# Fitting a minibinder to a DUF3168 protein

The surface covered here is a patch of strands and an adjoining loop on a DUF3168 domain-containing protein from Cohaesibacter. It offers a tryptophan and several aliphatic side chains, bordered by acidic and basic residues. The binder is a 69-residue minibinder with three helices. Every structure and binding effect below is computed; nothing has been measured.

Target sequence: MTSLSSGALEQAILSSFKSDSALITLLGGVRLYDEPKRNAQFPYLTLTTSYSRDWSTGTETGEEHRIIITIWTAADDRSRQQDILARLRALLDAFEPDMTDHALINLLIERIELRPDRKNHLLQGIMQLRAVTERISN

Starting binder: MSREEREERKRQIRRALFEVMERLARAGIDLRRLIERDRRIFDAFVEAILAAGDAALRRLQDLARRLRR

Backbone model:
Amino acid sequence: MTSLSSGALEQAILSSFKSDSALITLLGGVRLYDEPKRNAQFPYLTLTTSYSRDWSTGTETGEEHRIIITIWTAADDRSRQQDILARLRALLDAFEPDMTDHALINLLIERIELRPDRKNHLLQGIMQLRAVTERISN
Amino acid sequence: MSREEREERKRQIRRALFEVMERLARAGIDLRRLIERDRRIFDAFVEAILAAGDAALRRLQDLARRLRR
């Protein structure tokens, strides 16, 4: 199924993150991307939609999305991971997007995982979101 | 109530109901699985809450907040 709202939702989340000075300070700059960056300075954040499905009812056209946020740091920087993850939780808890043709119905942090990669000397903080949107008919 | 107010009220109800549904599922009460069988059940709940008035919506919102912990 082709997603109707994933791009709008991704941009709304990224816009919220880019506007938050505390998060930008923790990242050391506006280091938010939609794909892993080969020569990026740590820390940085990526955001992707990994899965979308229809979540329509008899009255509303809607979608459900799985969104993966990954925070990339050096392997020994666990405290930075914790600080960034805590800020993301706060931002997502207060998240009220203004999307043109869609409304956010529900946003849930489904899981958080720290994944070390000893071979590449990095640590990934992975935050999995589940979101439901509906289309606004005008 | 105007058409616009009614539609916004229904969206507020959908948000609150979805949140309660998700929190109950995490607690082992799988209302979501029931609704996935026929999502018009979700619509029926929304209409029932709308008909019961503002007090019902507020109680649903209160329940959702209590379950967020």

Each mutant carries several changes to the binder and is compared with the working design, initially the starting binder.

## Across the strands and loop

Mutant 1 combines R14K, R32F and I35F. R14 pairs with target E60 and E134, R32 pairs with target E64, and I35 rests on target W55. The mutant underperforms in silico and is dropped. K14 keeps only the E134 salt bridge, F32 lies against target R130, and F35 finds no lasting partner. The new rings may not repay the lost pairings.

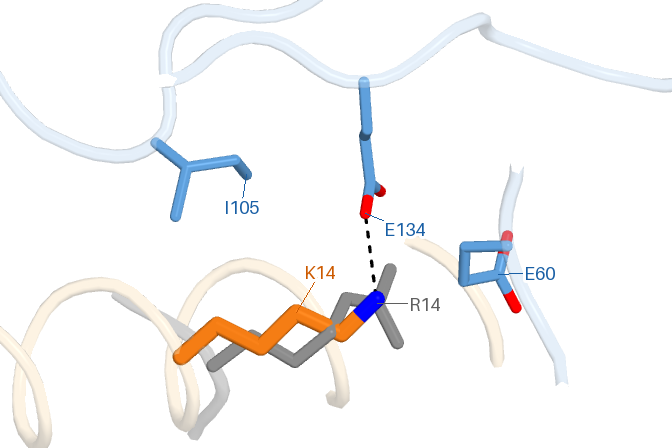
R14K near target E60 and E134, with the old side chain gray, the new one orange and target residues blue. In every panel, a dashed line is a polar contact in that particular model; a bond that most other predictions lack is treated as absent in the text.

Mutant 2 makes R26S, R32K and R40Y. R26 touches target L108 and hydrogen-bonds to the target backbone at I109, R32 pairs with target E64, and R40 grazes target G58. The modelled interface deteriorates sharply. K32 preserves the salt bridge and Y40 settles against G58, but S26 loses contact and binder R39 lets go of target D54. These losses may contribute.

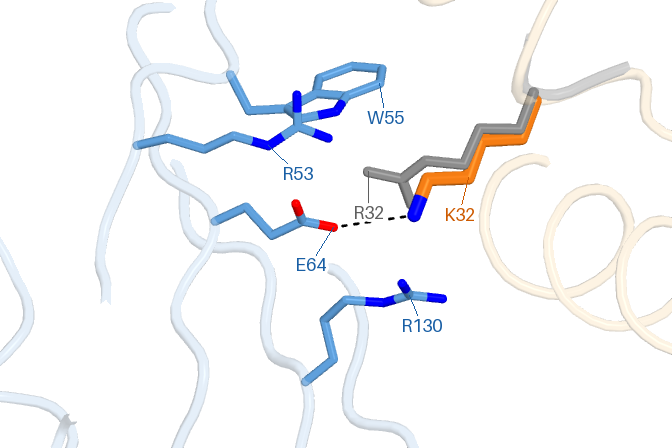
R32K beside target R53, E64 and R130.

Mutant 3 brings R14K, F18E, E36Q and R39N. R14, E36 and R39 form salt bridges with target E60/E134, R53 and D54 respectively, while F18 sits among target W55, I105, N106 and V132. The set is predicted to be very harmful, leaving no reliable placement. Putting a carboxylate on that largely nonpolar patch is one plausible cause.

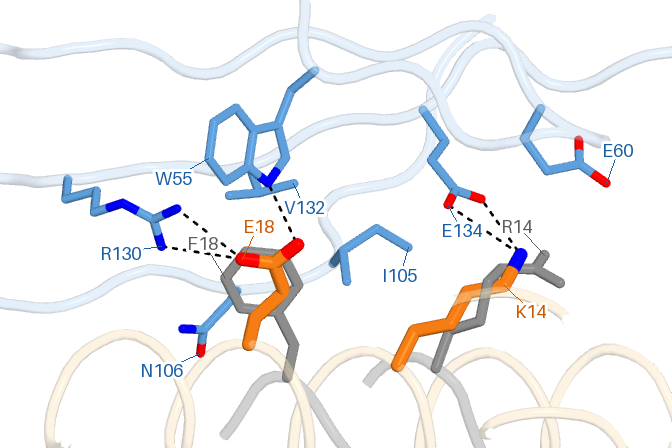
F18E and R14K near target W55, I105, E60 and E134.

Mutant 4 has R14Y, F18Y, E19A and D43M. Besides the acid-pairing R14 and the nestled F18, it replaces E19, hydrogen-bonded to target N106, and D43, hydrogen-bonded along target T57 to T59. It underperforms badly in silico, and its position is uncertain. Removing polar partners for so much of the site could be responsible.

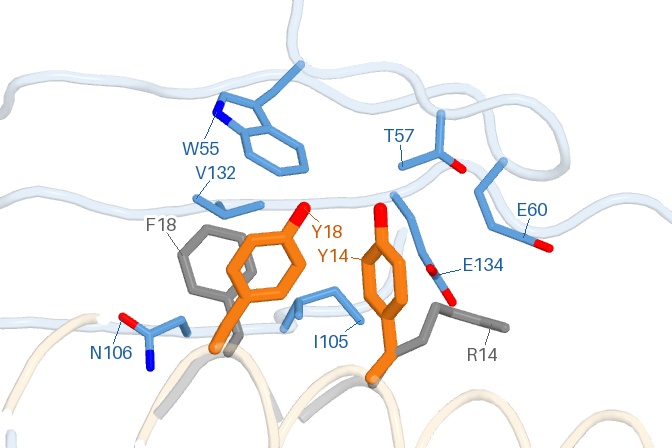
F18Y and R14Y laid onto the earlier pose, near target W55, I105 and E60.

In mutant 5 the changes are E19I, M21E, E22S and R32Y. E19 bonds to target N106, M21 brushes target W55, and E22 and R32 pair with target R130 and E64. The modelled interface deteriorates greatly, with no trustworthy pose. Both salt-bridging charges are removed and an acid is placed near the tryptophan, either of which may cost.

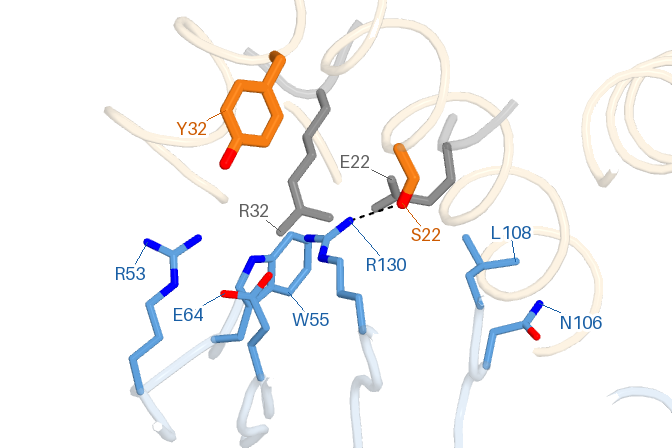
E22S and R32Y near target E64 and R130.

Mutant 6 combines K10R, R14K, E22D and R32F. K10 has no regular partner; R14 pairs with target E60 and E134, E22 with target R130, and R32 with target E64. The modelled interface improves, and this becomes the working design.

R10 now pairs with target E60 and hydrogen-bonds to target T59, while K14 holds both acids and reaches target T57. The shorter D22 keeps R130 and adds target N106 and L108. F32 lies against target W55, E64 and R130, removing a positive charge from beside the target's arginines. Since R14K and R32F also appear in mutant 1, their value probably depends on the accompanying changes.

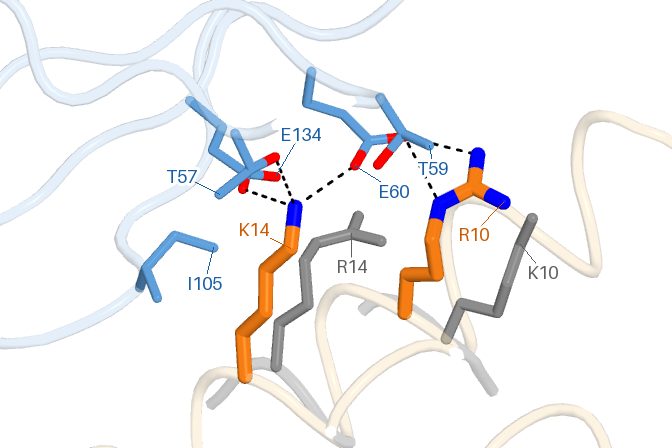
R14K and K10R beside target T57, T59, E60 and E134.

## Around the target's W55

Mutant 7 makes R9A, E36R and R39L. R9 is free of the target, and E36 pairs with target R53 but sits near the like-charged target E64. R39 pairs with target D54, bonds to the target backbone at S56 and touches target W55. The set is predicted to be harmless but no real gain, and is not kept. R36 switches its salt bridge to E64, L39 retains only W55, and A9 stays free. Gains and losses seem to cancel.

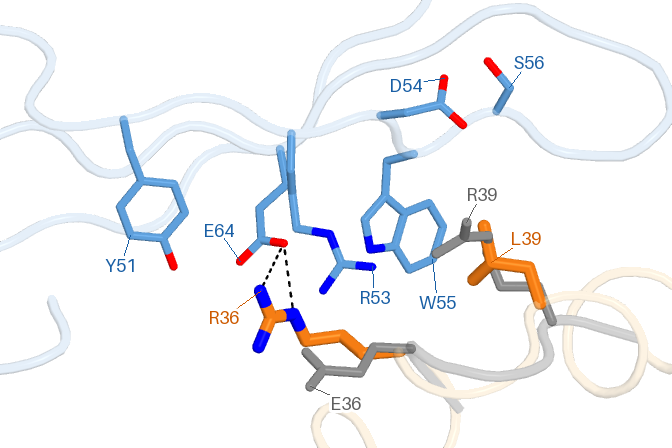
E36R and R39L near target R53, D54, W55 and E64.

Mutant 8 joins I35F to E36R and R39L. I35 touches target W55, while E36 and R39 pair with target R53 and D54. It outperforms the working design in silico and replaces it.

F35, R36 and L39 all lie against W55, and R36 also pairs with target E64 and hydrogen-bonds to target Y51. The comparison with mutant 7 points to F35, although R9 is retained here too. Its ring may help enclose the tryptophan, but only with suitable neighbors, since it makes no lasting contact in mutant 1.

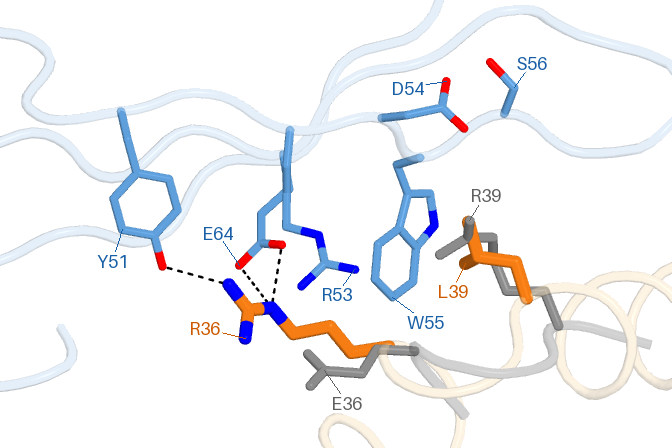
E36R and R39L near target Y51, R53, W55 and E64.

## The periphery and the contact face

Mutant 9 carries E19A, D38N and I49T, at positions that now have no persistent target contact. The changes are predicted to be harmful. The new residues also stay clear, while binder R11 loses target A103 and E134. Local contacts do not explain this indirect effect.

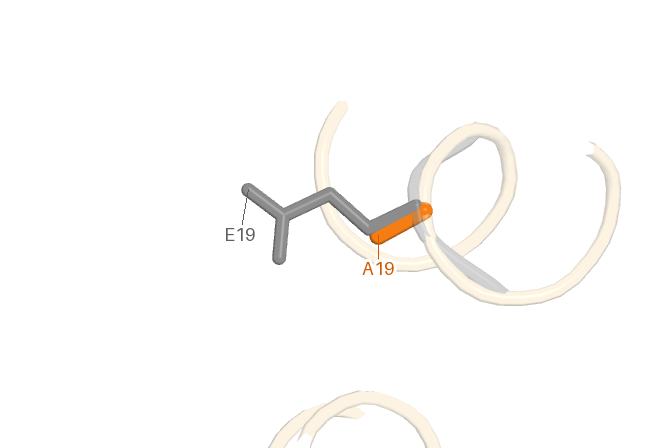
E19A, with no target residue close enough to be drawn.

Mutant 10 makes K14M, R15Y, D22N and F32W. K14 pairs with target E60 and E134, R15 bonds to the target backbone at L104, D22 pairs with target R130, and F32 touches target W55, E64 and R130. The modelled interface deteriorates severely and no dependable pose emerges. Neutralizing positions 14 and 22 removes charge complementarity, a likely contributor.

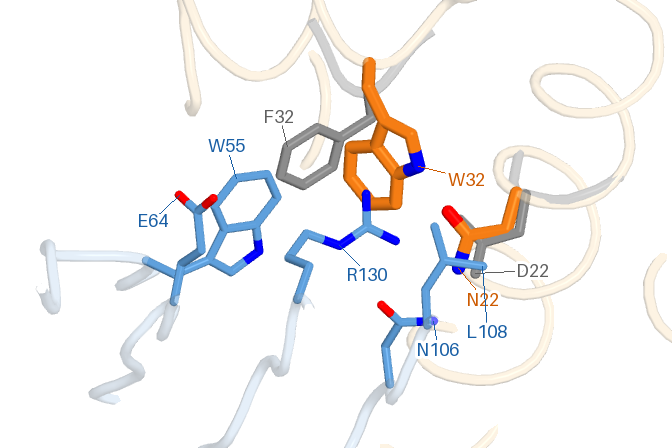
F32W and D22N laid onto the earlier pose, near target W55, E64 and R130.

Mutant 11 alters helix 3 with F42L, D43T and E47I. F42 rests on target W55 and T57, D43 bonds to the target backbone at G58, and E47 skims target T59. It underperforms by a wide margin in silico, without a settled position. Losing the ring and the carboxylate may loosen the hold on the loop.

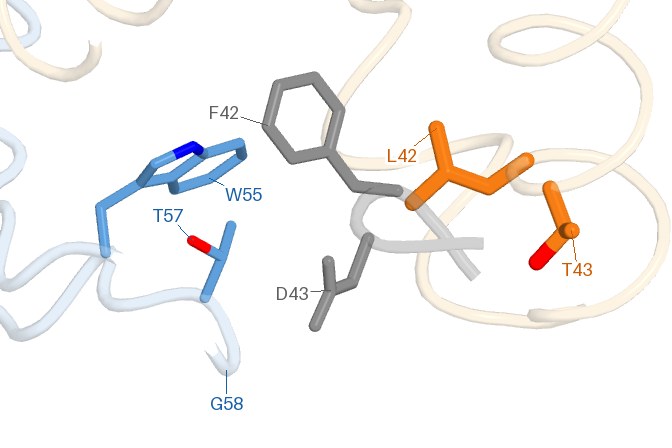
F42L and D43T laid onto the earlier pose, near target W55, T57 and G58.

Mutant 12 has K14R, F18L and F32R. K14 pairs with target E60 and E134, and both phenylalanines touch target W55 and R130. The set is predicted to be strongly harmful, and placement is unreliable. Both arginines occur in the starting binder, which casts suspicion on the smaller L18, though the reversions may suit their new surroundings poorly.

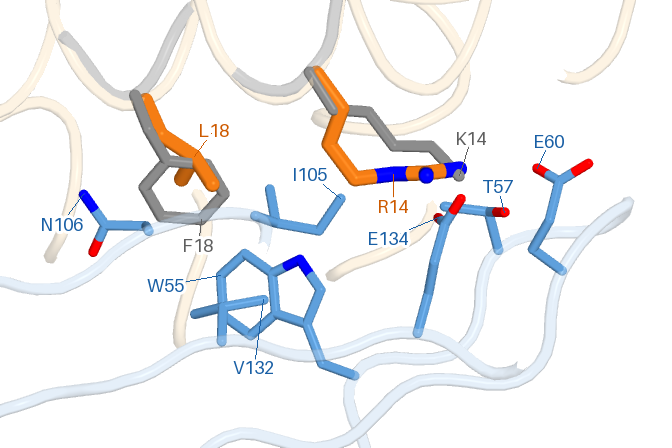
F18L and K14R laid onto the earlier pose, near target W55, I105 and E60.

Mutant 13 combines K14L, F18H, F35W and F42Y, replacing the partner of target E60 and E134 and three rings around target W55. The modelled interface deteriorates drastically, leaving the pose unresolved. Aromatic character alone may be insufficient, though the lost positive charge confounds that reading.

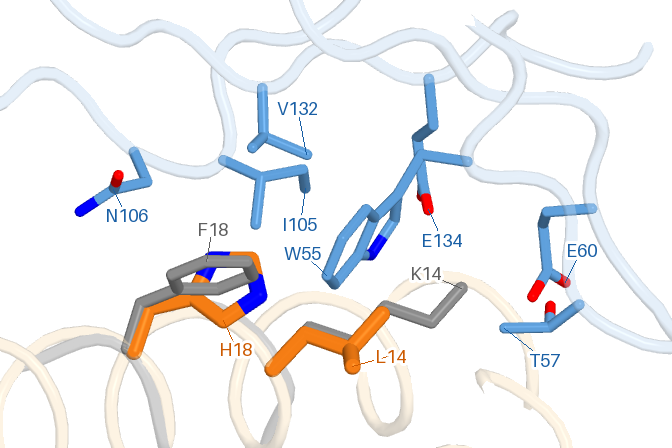
F18H and K14L laid onto the earlier pose, near target W55, V132 and E134.

Mutant 14 brings R3A, D22F, F42S and D43S. R3 grazes target S137 and N138, D22 engages target N106, L108 and R130, and F42 and D43 hold the target's loop around T57. In silico it underperforms heavily and finds no credible pose. Phenylalanine cannot replace the salt bridge, and the serines probably cover too little of the loop.

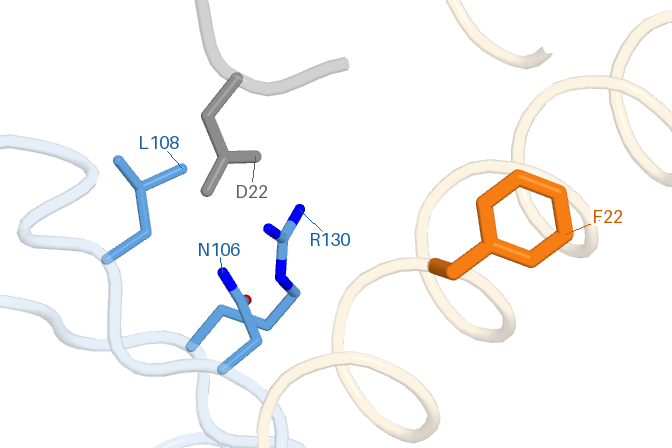
D22F laid onto the earlier pose, beside target N106, L108 and R130.

## Helix 1 and its neighbors

Mutant 15 makes R3Q, R11Y, L39I and F42L. R3 brushes the target's tail, R11 lies along target A103 and I105 and pairs with target E134, and L39 and F42 touch target W55. These changes are predicted to be highly harmful, with no secure placement. The lost charge or altered packing around W55 could be to blame.

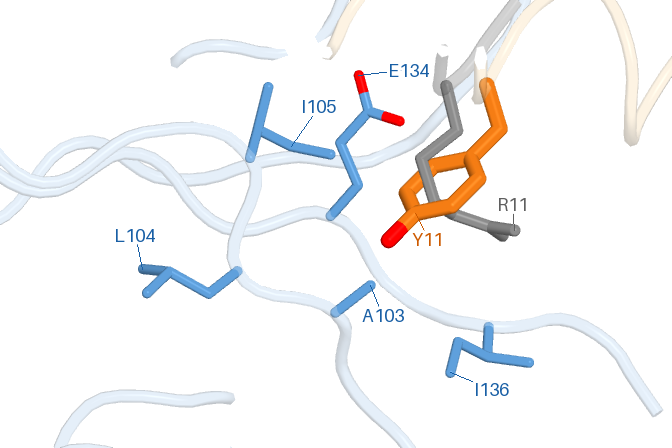
R11Y near target A103, I105 and E134.

Mutant 16 carries E7N, R15Q, F18W and F42R. E7 hydrogen-bonds to target S137, R15 bonds to the target backbone at L104, and F18 and F42 flank target W55. The modelled interface deteriorates markedly, and the pose is doubtful. A bulkier ring and a new charge may both fit poorly beside the tryptophan.

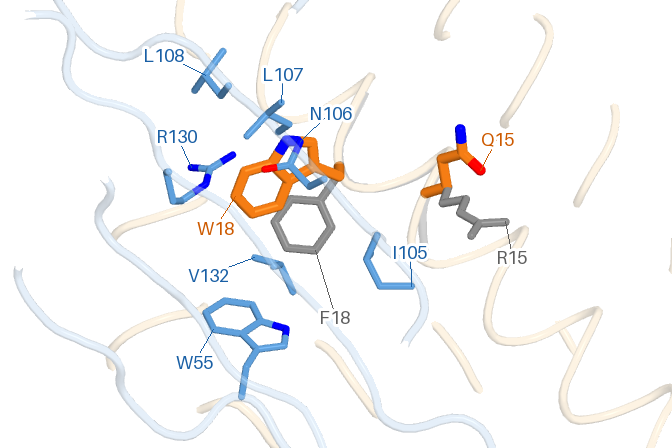
F18W and R15Q laid onto the earlier pose, near target W55, I105 and N106.

Mutant 17 has R3H, E7L, F18Y and L39I. R3 skims the target's tail, E7 touches target E60 and S137, F18 fills the patch between target W55 and V132, and L39 touches W55. It underperforms greatly in silico. H3 is free, L7 only grazes the loop, and I39 keeps W55. Y18 trades packing against W55 for a hydrogen bond, while binder R10 loses target E60. Weaker nonpolar contact and a disturbed polar rim may both matter.

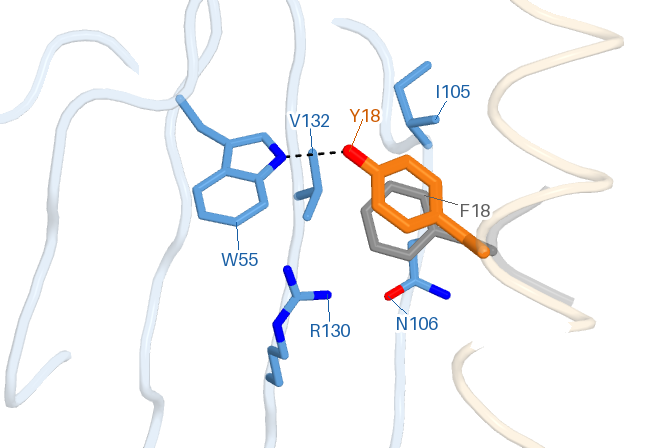
F18Y among target W55, I105, N106, R130 and V132.

## What the target asks of a binder

The best design overall is mutant 8, which carries K10R, R14K, E22D, R32F, I35F, E36R and R39L and far outperforms the starting binder in silico.

Final binder: MSREEREERRRQIKRALFEVMDRLARAGIDLFRLFRRDLRIFDAFVEAILAAGDAALRRLQDLARRLRR

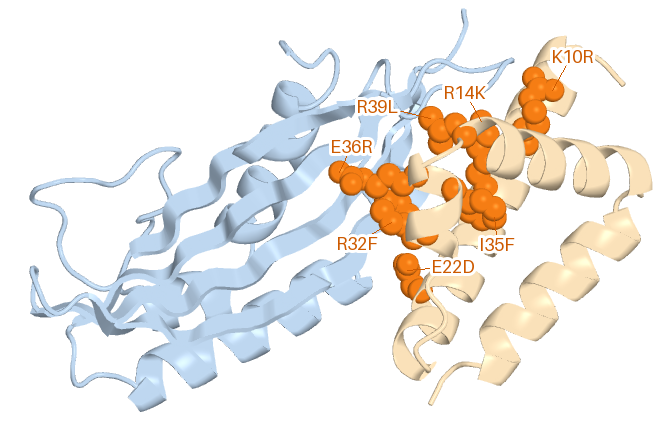
The final complex, with the target pale blue, the binder pale orange and side chains that differ from the start as orange spheres.

The predictions favor a nonpolar collar around target W55, formed by binder F18, F32, F35, L39 and F42, with F18 also covering target I105 and V132. Around it they favor matched charges: binder R10, R11 and K14 facing target E60 and E134, D22 facing target R130, and R36 facing target E64. Binder E7, R15 and D43 add hydrogen bonds to the target backbone.

They argue against replacing F18 or F42, even with another ring, and against neutralizing positions 14, 22 or 43. Every mutant that does so fares far worse, but each carries other changes, so these warnings are inferences from combinations.